The target was zinc finger SWIM domain-containing protein 7-like, from Chalcidoidea.

Target sequence: MAMTDGEAASFDFSFKIAVRRVLKEATEEYNKSKEFTEAILLKLRYIFGPTFERALELFEANKVTAYKFESTRHTDNNTEKVECCFYEVQGHSTEVYTIFSSVNYCPCLAFEINVLKNQESFTCKHVLAVWLASVSNSHLNVQILPESKYCEILLGRVTDN

Starting minibinder: SPSPNAQKMYKLVLDQVEFMLENLDLDDKVLDLQAQILEVVGEKSDDKEYVIKVAEKLLDYAKTNGASKEIIKIAEEALEKVKNL

A model of the two together, with the target as the first chain:
């Protein structure tokens, strides 16, 4: 299934059930009120700790980019436009991290050490910044790519990991 | 060896390649890149059956959508490689 900005609720497949419920609740609340309520922010801060505050800083600093491509589908005598999307978060200096919306994974050292090795955190600030941008559709840079560039990026990701 | 979360990434990449093959008009450059993706993922993924399935779709797409003979051969070679991993 293609990943789109409107599917932010599916973003959290990799999280434990309790975390997924809070992320889903926050998404639903945002869709209704167009804001993250104080109650939801407290829950997010409780679950993710200081990582959530750091994610807010990245998000508000416009460090998240959505890369999209559009194409057409010619099946069953129908033509429709299809949109696919992945994200990049700019870290320090020249570091850029690719984040897929349906996977709780980041190649950064914090994810490797704190999430995978030490199991002290559920995720890193980069994944959370992407979630913030995707839910709110704000502070999000958007770039349109040709299909071949999309595949070049995918190849680089699987090669490097 | 790849971490459990890297295995999730490989699955997501396979999902993307499969979606593109099933739904979009793809040129030779894209098909060549997809063959390369499948070869790399084939060596790393713990879901070899899924890699083979997508490689079979790549070859079928190339044959039925007028890819060059060079791309068809590349797709055949990619499929053979992943079957032997």
């Amino acid at each position: 299934m293609a990943m789109t900005d409107g599917e932010a609720a599916s973003f959290d497949f990799s999280f434990k059930i309790a975390v997924r419920r809070v992320l889903k609740e926050a998404t639903e609340e945002y869709n209704k009120s167009k804001e993250f309520t104080e109650a939801i922010l407290l829950k997010l801060r409780y679950i993710f700790g200081p990582t959530f505050e750091r994610a807010l800083e990245l998000f508000e600093a416009n460090k998240v980019t959505a890369y999209k491509f559009e194409s057409t589908r010619h099946t069953d005598n129908n033509t429709e436009k299809v949109e696919c999307c992945f994200y990049e978060v700019q870290g320090h200096s020249t570091e850029v991290y690719t984040i897929f919306s349906s996977v709780n994974y980041c190649p950064c050292l914090a994810f490797e050490i704190n999430v995978l090795k030490n199991q002290e955190s559920f995720t890193c600030k980069h994944v959370l910044a992407v979630w913030l941008a995707s839910v709110s559709n704000s502070h999000l840079n958007v770039q349109i790519l040709p299909e071949s560039k999309y595949c070049e990026i995918l190849l680089g990701r699987v090669t490097d990991n | 060896s790849p971490s459990p979360n890297a295995q999730k990434m490989y699955k997501l990449v396979l999902d993307q390649v499969e979606f593109m093959l099933e739904n979009l008009d793809l040129d030779d450059k894209v098909l060549d890149l997809q063959a390369q993706i499948l070869e790399v993922v084939g060596e790393k993924s713990d879901d070899k059956e899924y890699v083979i399935k997508v490689a079979e779709k790549l070859l079928d797409y190339a044959k039925t959508n007028g890819a060059s003979k060079e791309i068809i051969k590349i797709a055949e070679e990619a499929l053979e490689k992943v079957k032997n991993l």

Every structure and outcome here came from a model's predictions, not from experiment.

We began with the binder mutations D25L, K29R and V40Y. D25 had hydrogen-bonded to target H74, K29 had touched target S148 and formed a salt bridge with E152, and V40 had rested on target V158. Computed binding stayed about level, so the starting design remained the current lead. Leucine gave up the hydrogen bond, arginine preserved the salt bridge, and tyrosine also reached target T159.

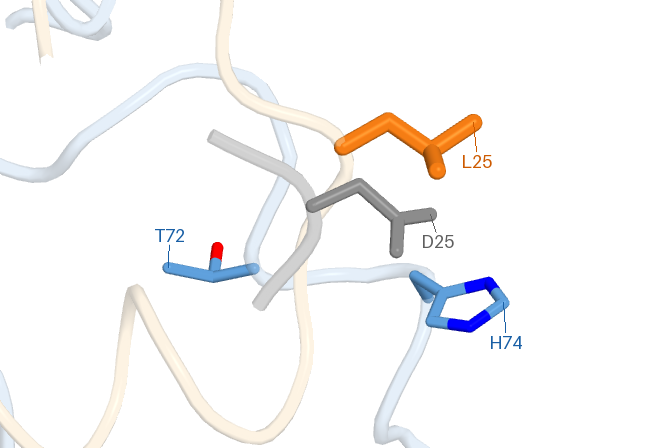
D25L beside target T72 and H74, with the old side chain gray, the new one orange and target residues blue. These views use one predicted model apiece and draw its polar contacts as dashes; the discussion ignores those that don't recur across predictions.

The second step combined F19A, Q36W and I37F. F19 had lain against target V82 and C84, Q36 against L155, and I37 against C151 and L155. This variant was expected to be a much weaker binder. Alanine lost its contacts, W36 moved to target T159, and F37 traded target C151 for V158. The binder shifted, perhaps because one helix lost a hydrophobic anchor while the other gained bulk.

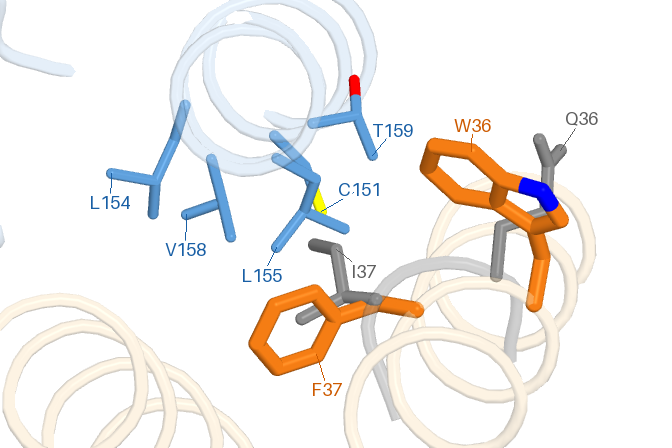
I37F and Q36W with target C151, L154, L155, V158 and T159.

Next came L12M, V13P and K29V. L12 had touched target F100 and V103, V13 had met L154 and V158, and K29 had paired with E152. Computed binding fell steeply, and the model could not place the binder reliably. Proline was the natural suspect, since it breaks a helix's backbone hydrogen bonding, but it was not tested alone.

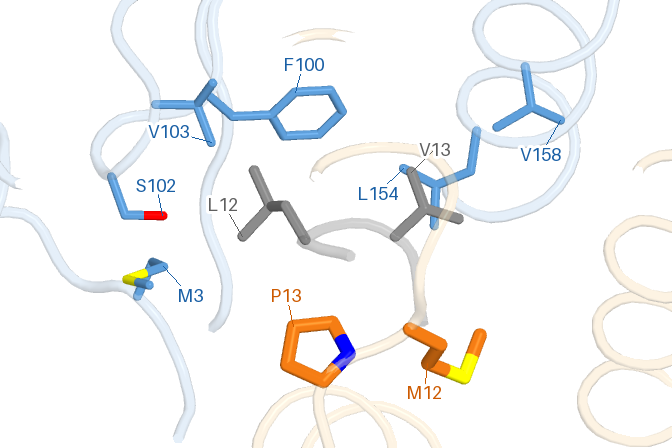
L12M and V13P, laid onto the earlier pose, near target F100, V103, L154 and V158.

Step four brought A6R, Y10E and L33Q. A6 had grazed target Y105, Y10 had touched V158 and bonded to the N161 backbone, and L33 had covered S148, C151 and E152. The variant was predicted to bind about as well as the current lead. R6 and Q33 hydrogen-bonded to the target backbone at V158 and S148 respectively, possibly offsetting the contacts that E10 gave up.

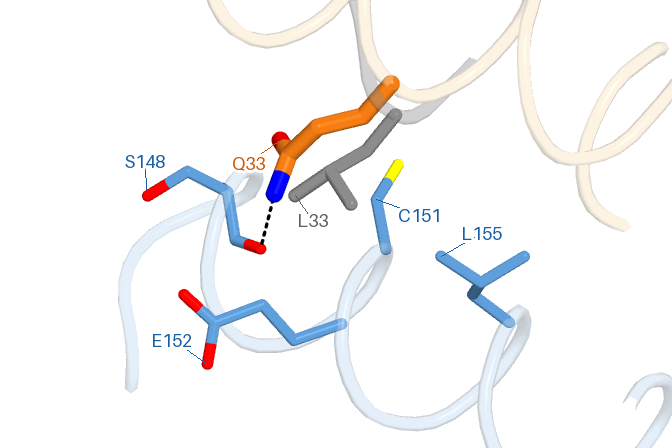
L33Q among target S148, C151, E152 and L155.

N5G then removed a first-helix side chain that had leaned on target Y105 and L116. Computed binding hardly moved. Glycine hydrogen-bonded to target Y105 through its backbone, suggesting that the side chain was dispensable.

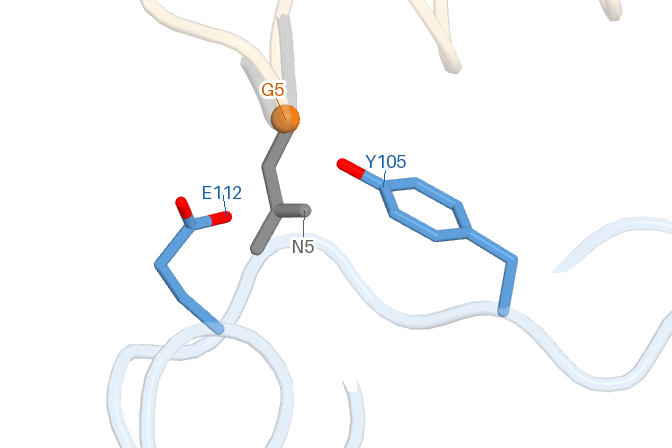
N5G near target Y105 and E112, with the old binder laid onto the new pose.

Step six made A6V, M9W and V17I, all in the first helix. A6 had only brushed target Y105, M9 had touched R157 and N161, and V17 had no lasting contact. Together they were predicted to boost binding, and this became the current lead. V6 settled against target Y105, W9 spanned F100, Y105, R157 and V158, and I17 stayed off the target. Binder Q16 also gained hydrogen bonds to the target backbone at E83 and C85. Better coverage of a largely hydrophobic patch may have helped, though no single mutation could be credited.

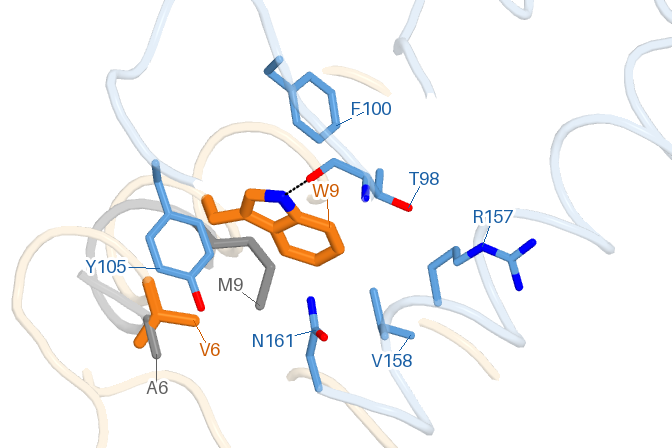
M9W and A6V with target T98, F100, Y105, R157, V158 and N161.

On that new background, P4E replaced a proline that made no regular target contact. It was predicted to leave binding essentially unchanged. The glutamate likewise found no partner.

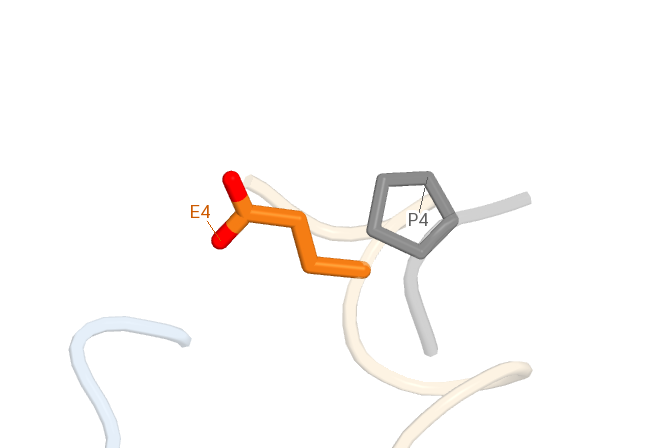
P4E, with no target residue close enough to draw.

The eighth step joined W9G, V30A and Q34I. W9 had covered the patch around target F100 and Y105, V30 had touched E147 and S148, and Q34 had skimmed C151. The variant was expected to be a comparable binder. The pose shifted, I34 met target C151, and the backbones of G9 and binder N5 bonded to target Y105. That rearrangement may have compensated for the missing tryptophan.

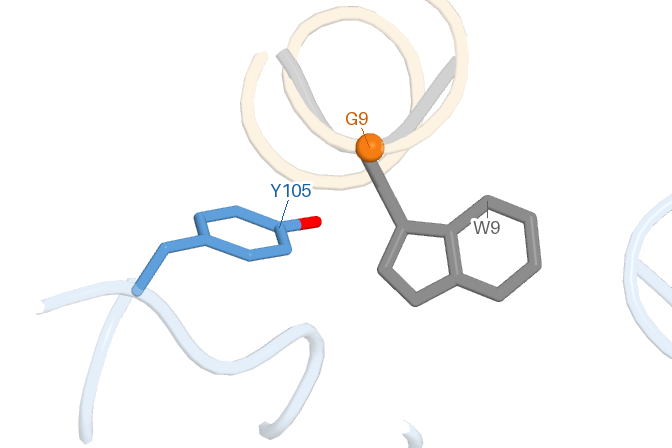
W9G near target Y105, with the old binder laid onto the new pose.

We then came to M20L and L24N. M20 had touched target F69 and C151, and L24, in the following loop, had touched F69, S71 and E147. Computed binding went down. L20 kept only target F69, while N24 left that ring and hydrogen-bonded to target E147. The polar bond probably did not repay the lost hydrophobic packing.

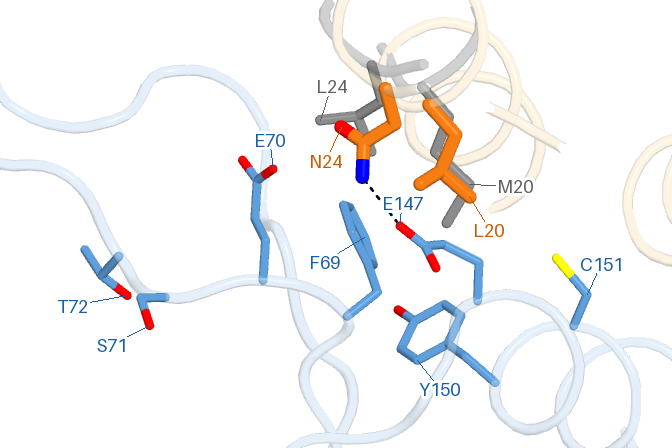
L24N and M20L near target F69, S71, E147 and C151.

Step ten tried S3P, K8R and L24W. S3 had been just within reach of target L116, K8 had rested on V103, and L24 had sat by F69. This variant was predicted to bind worse. All the new residues touched the target, with W24 on F69, S71 and V82, but binder F19 lost target F69 and binder Q16 lost its bond to target E83. The larger ring may have nudged its neighbors aside.

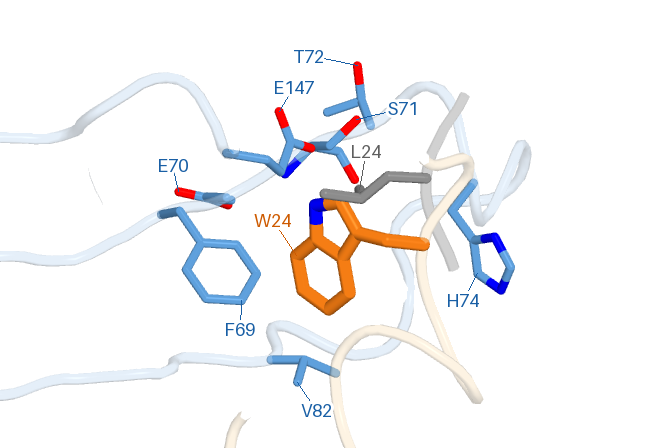
L24W near target F69, S71, V82 and E147.

Y50H changed a third-helix residue with no persistent target contact. It was predicted to diminish binding. Histidine made no contact either, and although binder Q16 slipped off target F100, the contacts offered no clear explanation.

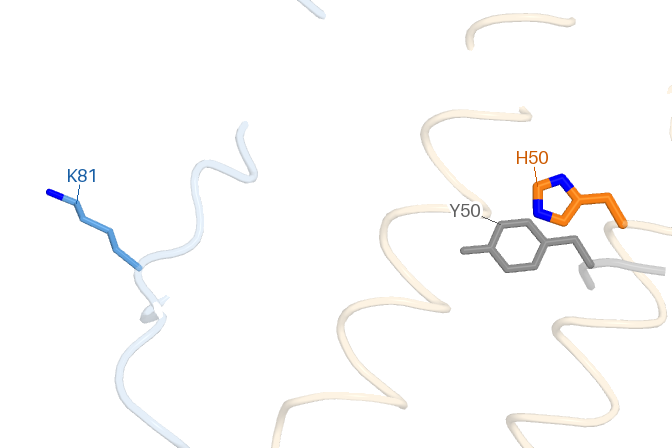
Y50H with target K81.

In step twelve, W9I replaced the tryptophan on target F100, Y105, R157 and V158, and E18D shortened a residue that did not engage the target. Computed binding held steady. I9 touched target F100, V103 and Y105, while D18 stayed clear. As with glycine earlier, tryptophan appeared replaceable.

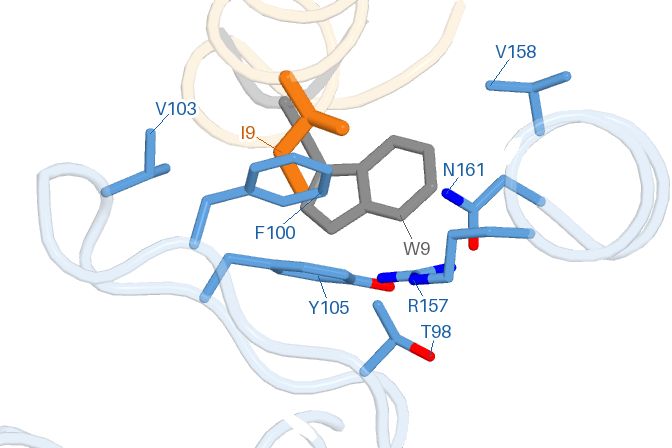
W9I near target F100, V103, Y105, R157 and V158.

N23L and I37L followed. N23 had bonded to target R73 in the starting design, and I37 had nestled against C151 and L155. The pair was expected to make a weaker binder. L23 only skimmed target T72, R73 and H74, and L37 left target C151 to lie on L154, L155 and V158. Leucine may have suited the polar loop poorly, or its different branching may have mattered at position 37.

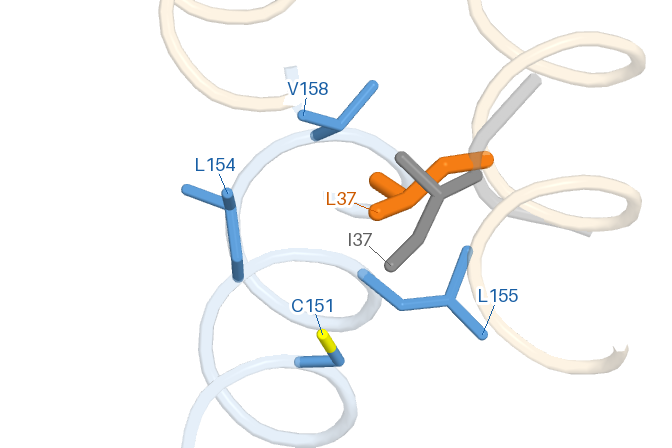
I37L among target C151, L154, L155 and V158.

Step fourteen introduced Q36W, I37W and V41M along the second helix. Q36 had touched target L155, I37 had touched C151 and L155, and V41 had touched V158. The set was predicted to diminish binding sharply. W36 went to target R157, W37 held on to L155, and M41 lost contact. Binder Q16 and M20 also lost contacts, suggesting that the adjacent rings were too bulky for both helices to seat well.

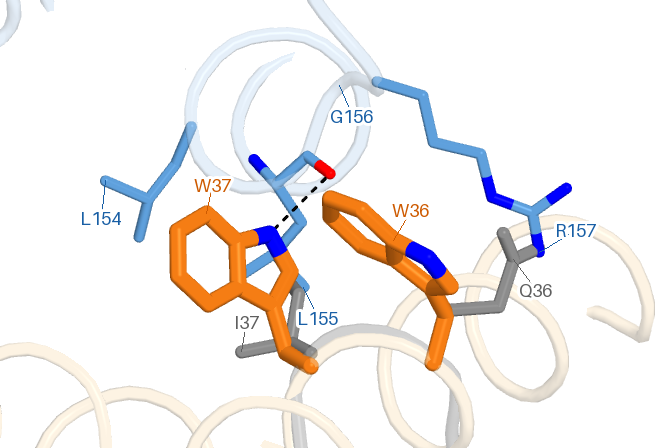
I37W and Q36W near target L154, L155, G156 and R157, with the old binder laid onto the new pose.

Then came Y10T and L26F. Y10 had hydrogen-bonded to the backbone of target N161, while L26, in a loop, had no stable contact. The variant was predicted to bind worse. T10 lost the bond and F26 reached target E147. Since Y10E had been tolerated in an earlier combination, that lost bond alone was an unconvincing explanation.

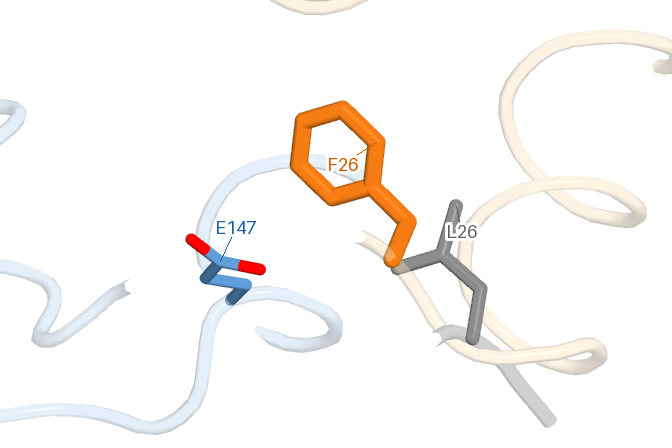
L26F beside target E147.

Step sixteen paired K8E with G42A. K8 had lain on target V103, and G42, in the second helix, had not engaged the target. Computed binding went up, making this the current lead. E8 still touched target V103, A42 made no contact, and binder N5 picked up target F111. Glutamate might have suited the nearby target K16 and R20, though no salt bridge appeared, or alanine might have steadied its helix.

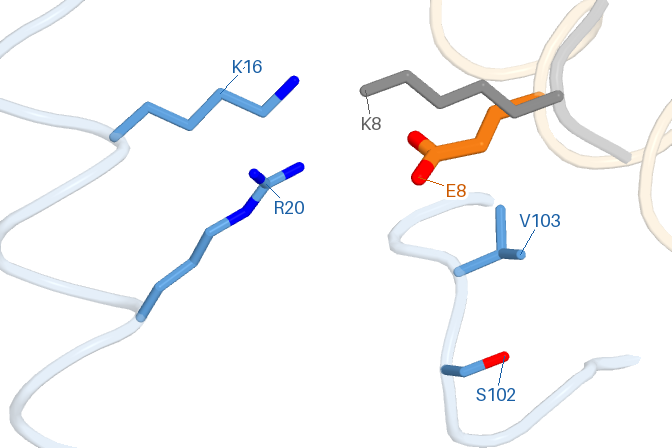
K8E with target K16, R20, S102 and V103.

N23E altered an asparagine that by now only grazed target T75 and N78. It was expected to give a weaker binder. Glutamate formed a salt bridge with target R73, but binder Q16 lost packing with target Y150, and binder F19 with target F69. An exposed charge pair may have been worth little beside that packing.

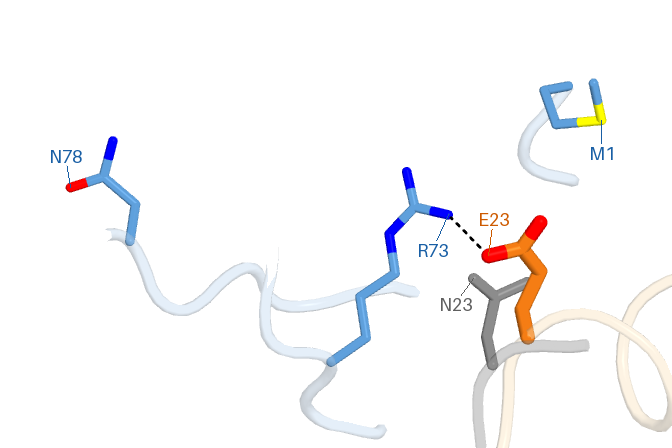
N23E with target M1, R73 and N78.

L12A trimmed a first-helix leucine that had touched target F100 and V103. This mutation was predicted to boost binding, and it was carried forward. Alanine kept target F100, and binder I37 gained target L154, although some contacts elsewhere disappeared. The smaller side chain perhaps let the helices settle more comfortably.

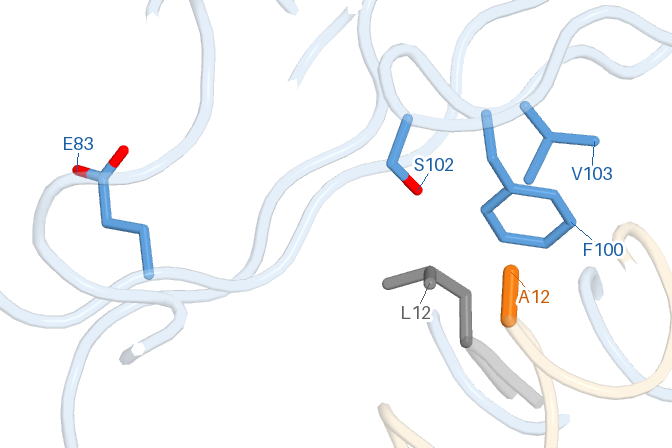
L12A with target E83, F100, S102 and V103.

That design was the best overall. It carried A6V, K8E, M9W, L12A, V17I and G42A, and was expected to be a far stronger binder than the start, with a confidently modelled interface.

Final sequence: SPSPNVQEWYKAVLDQIEFMLENLDLDDKVLDLQAQILEVVAEKSDDKEYVIKVAEKLLDYAKTNGASKEIIKIAEEALEKVKNL

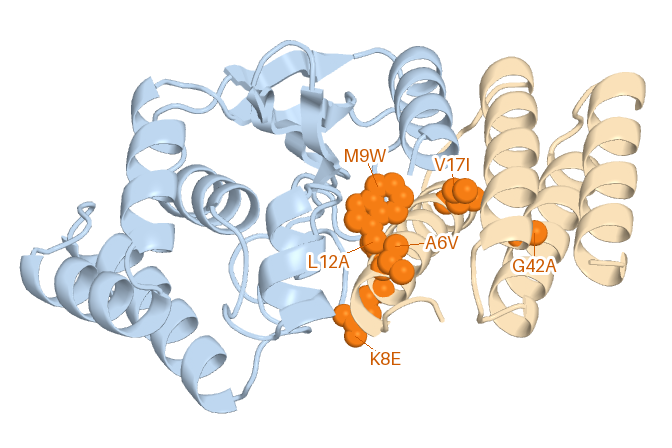
The final complex, with the target pale blue, the binder pale orange and the changed side chains as orange spheres.

So what did this target want? The predictions favored a mostly hydrophobic face across two helices. On the first, binder V6, W9, A12 and V13 covered target Y105, F100, L154 and V158, with position 9 flexible in size and alanine preferred to leucine at 12. Binder F19, M20 and L24 supplied nonpolar packing around target C84, V82 and F69. On the second, binder L33, I37 and V40 followed target C151, L155 and V158, and every variant that replaced I37 fared worse, though always alongside other mutations. Polar binder residues Q16 and K44 hydrogen-bonded to the target around C85 and V158 respectively, and E8 with A42 was favored as a pair.

The predictions argued against adjacent aromatics at binder positions 36 and 37, proline within the first helix, variants replacing L24 or Y50, and leucine or glutamate at 23, even when the glutamate gained a salt bridge.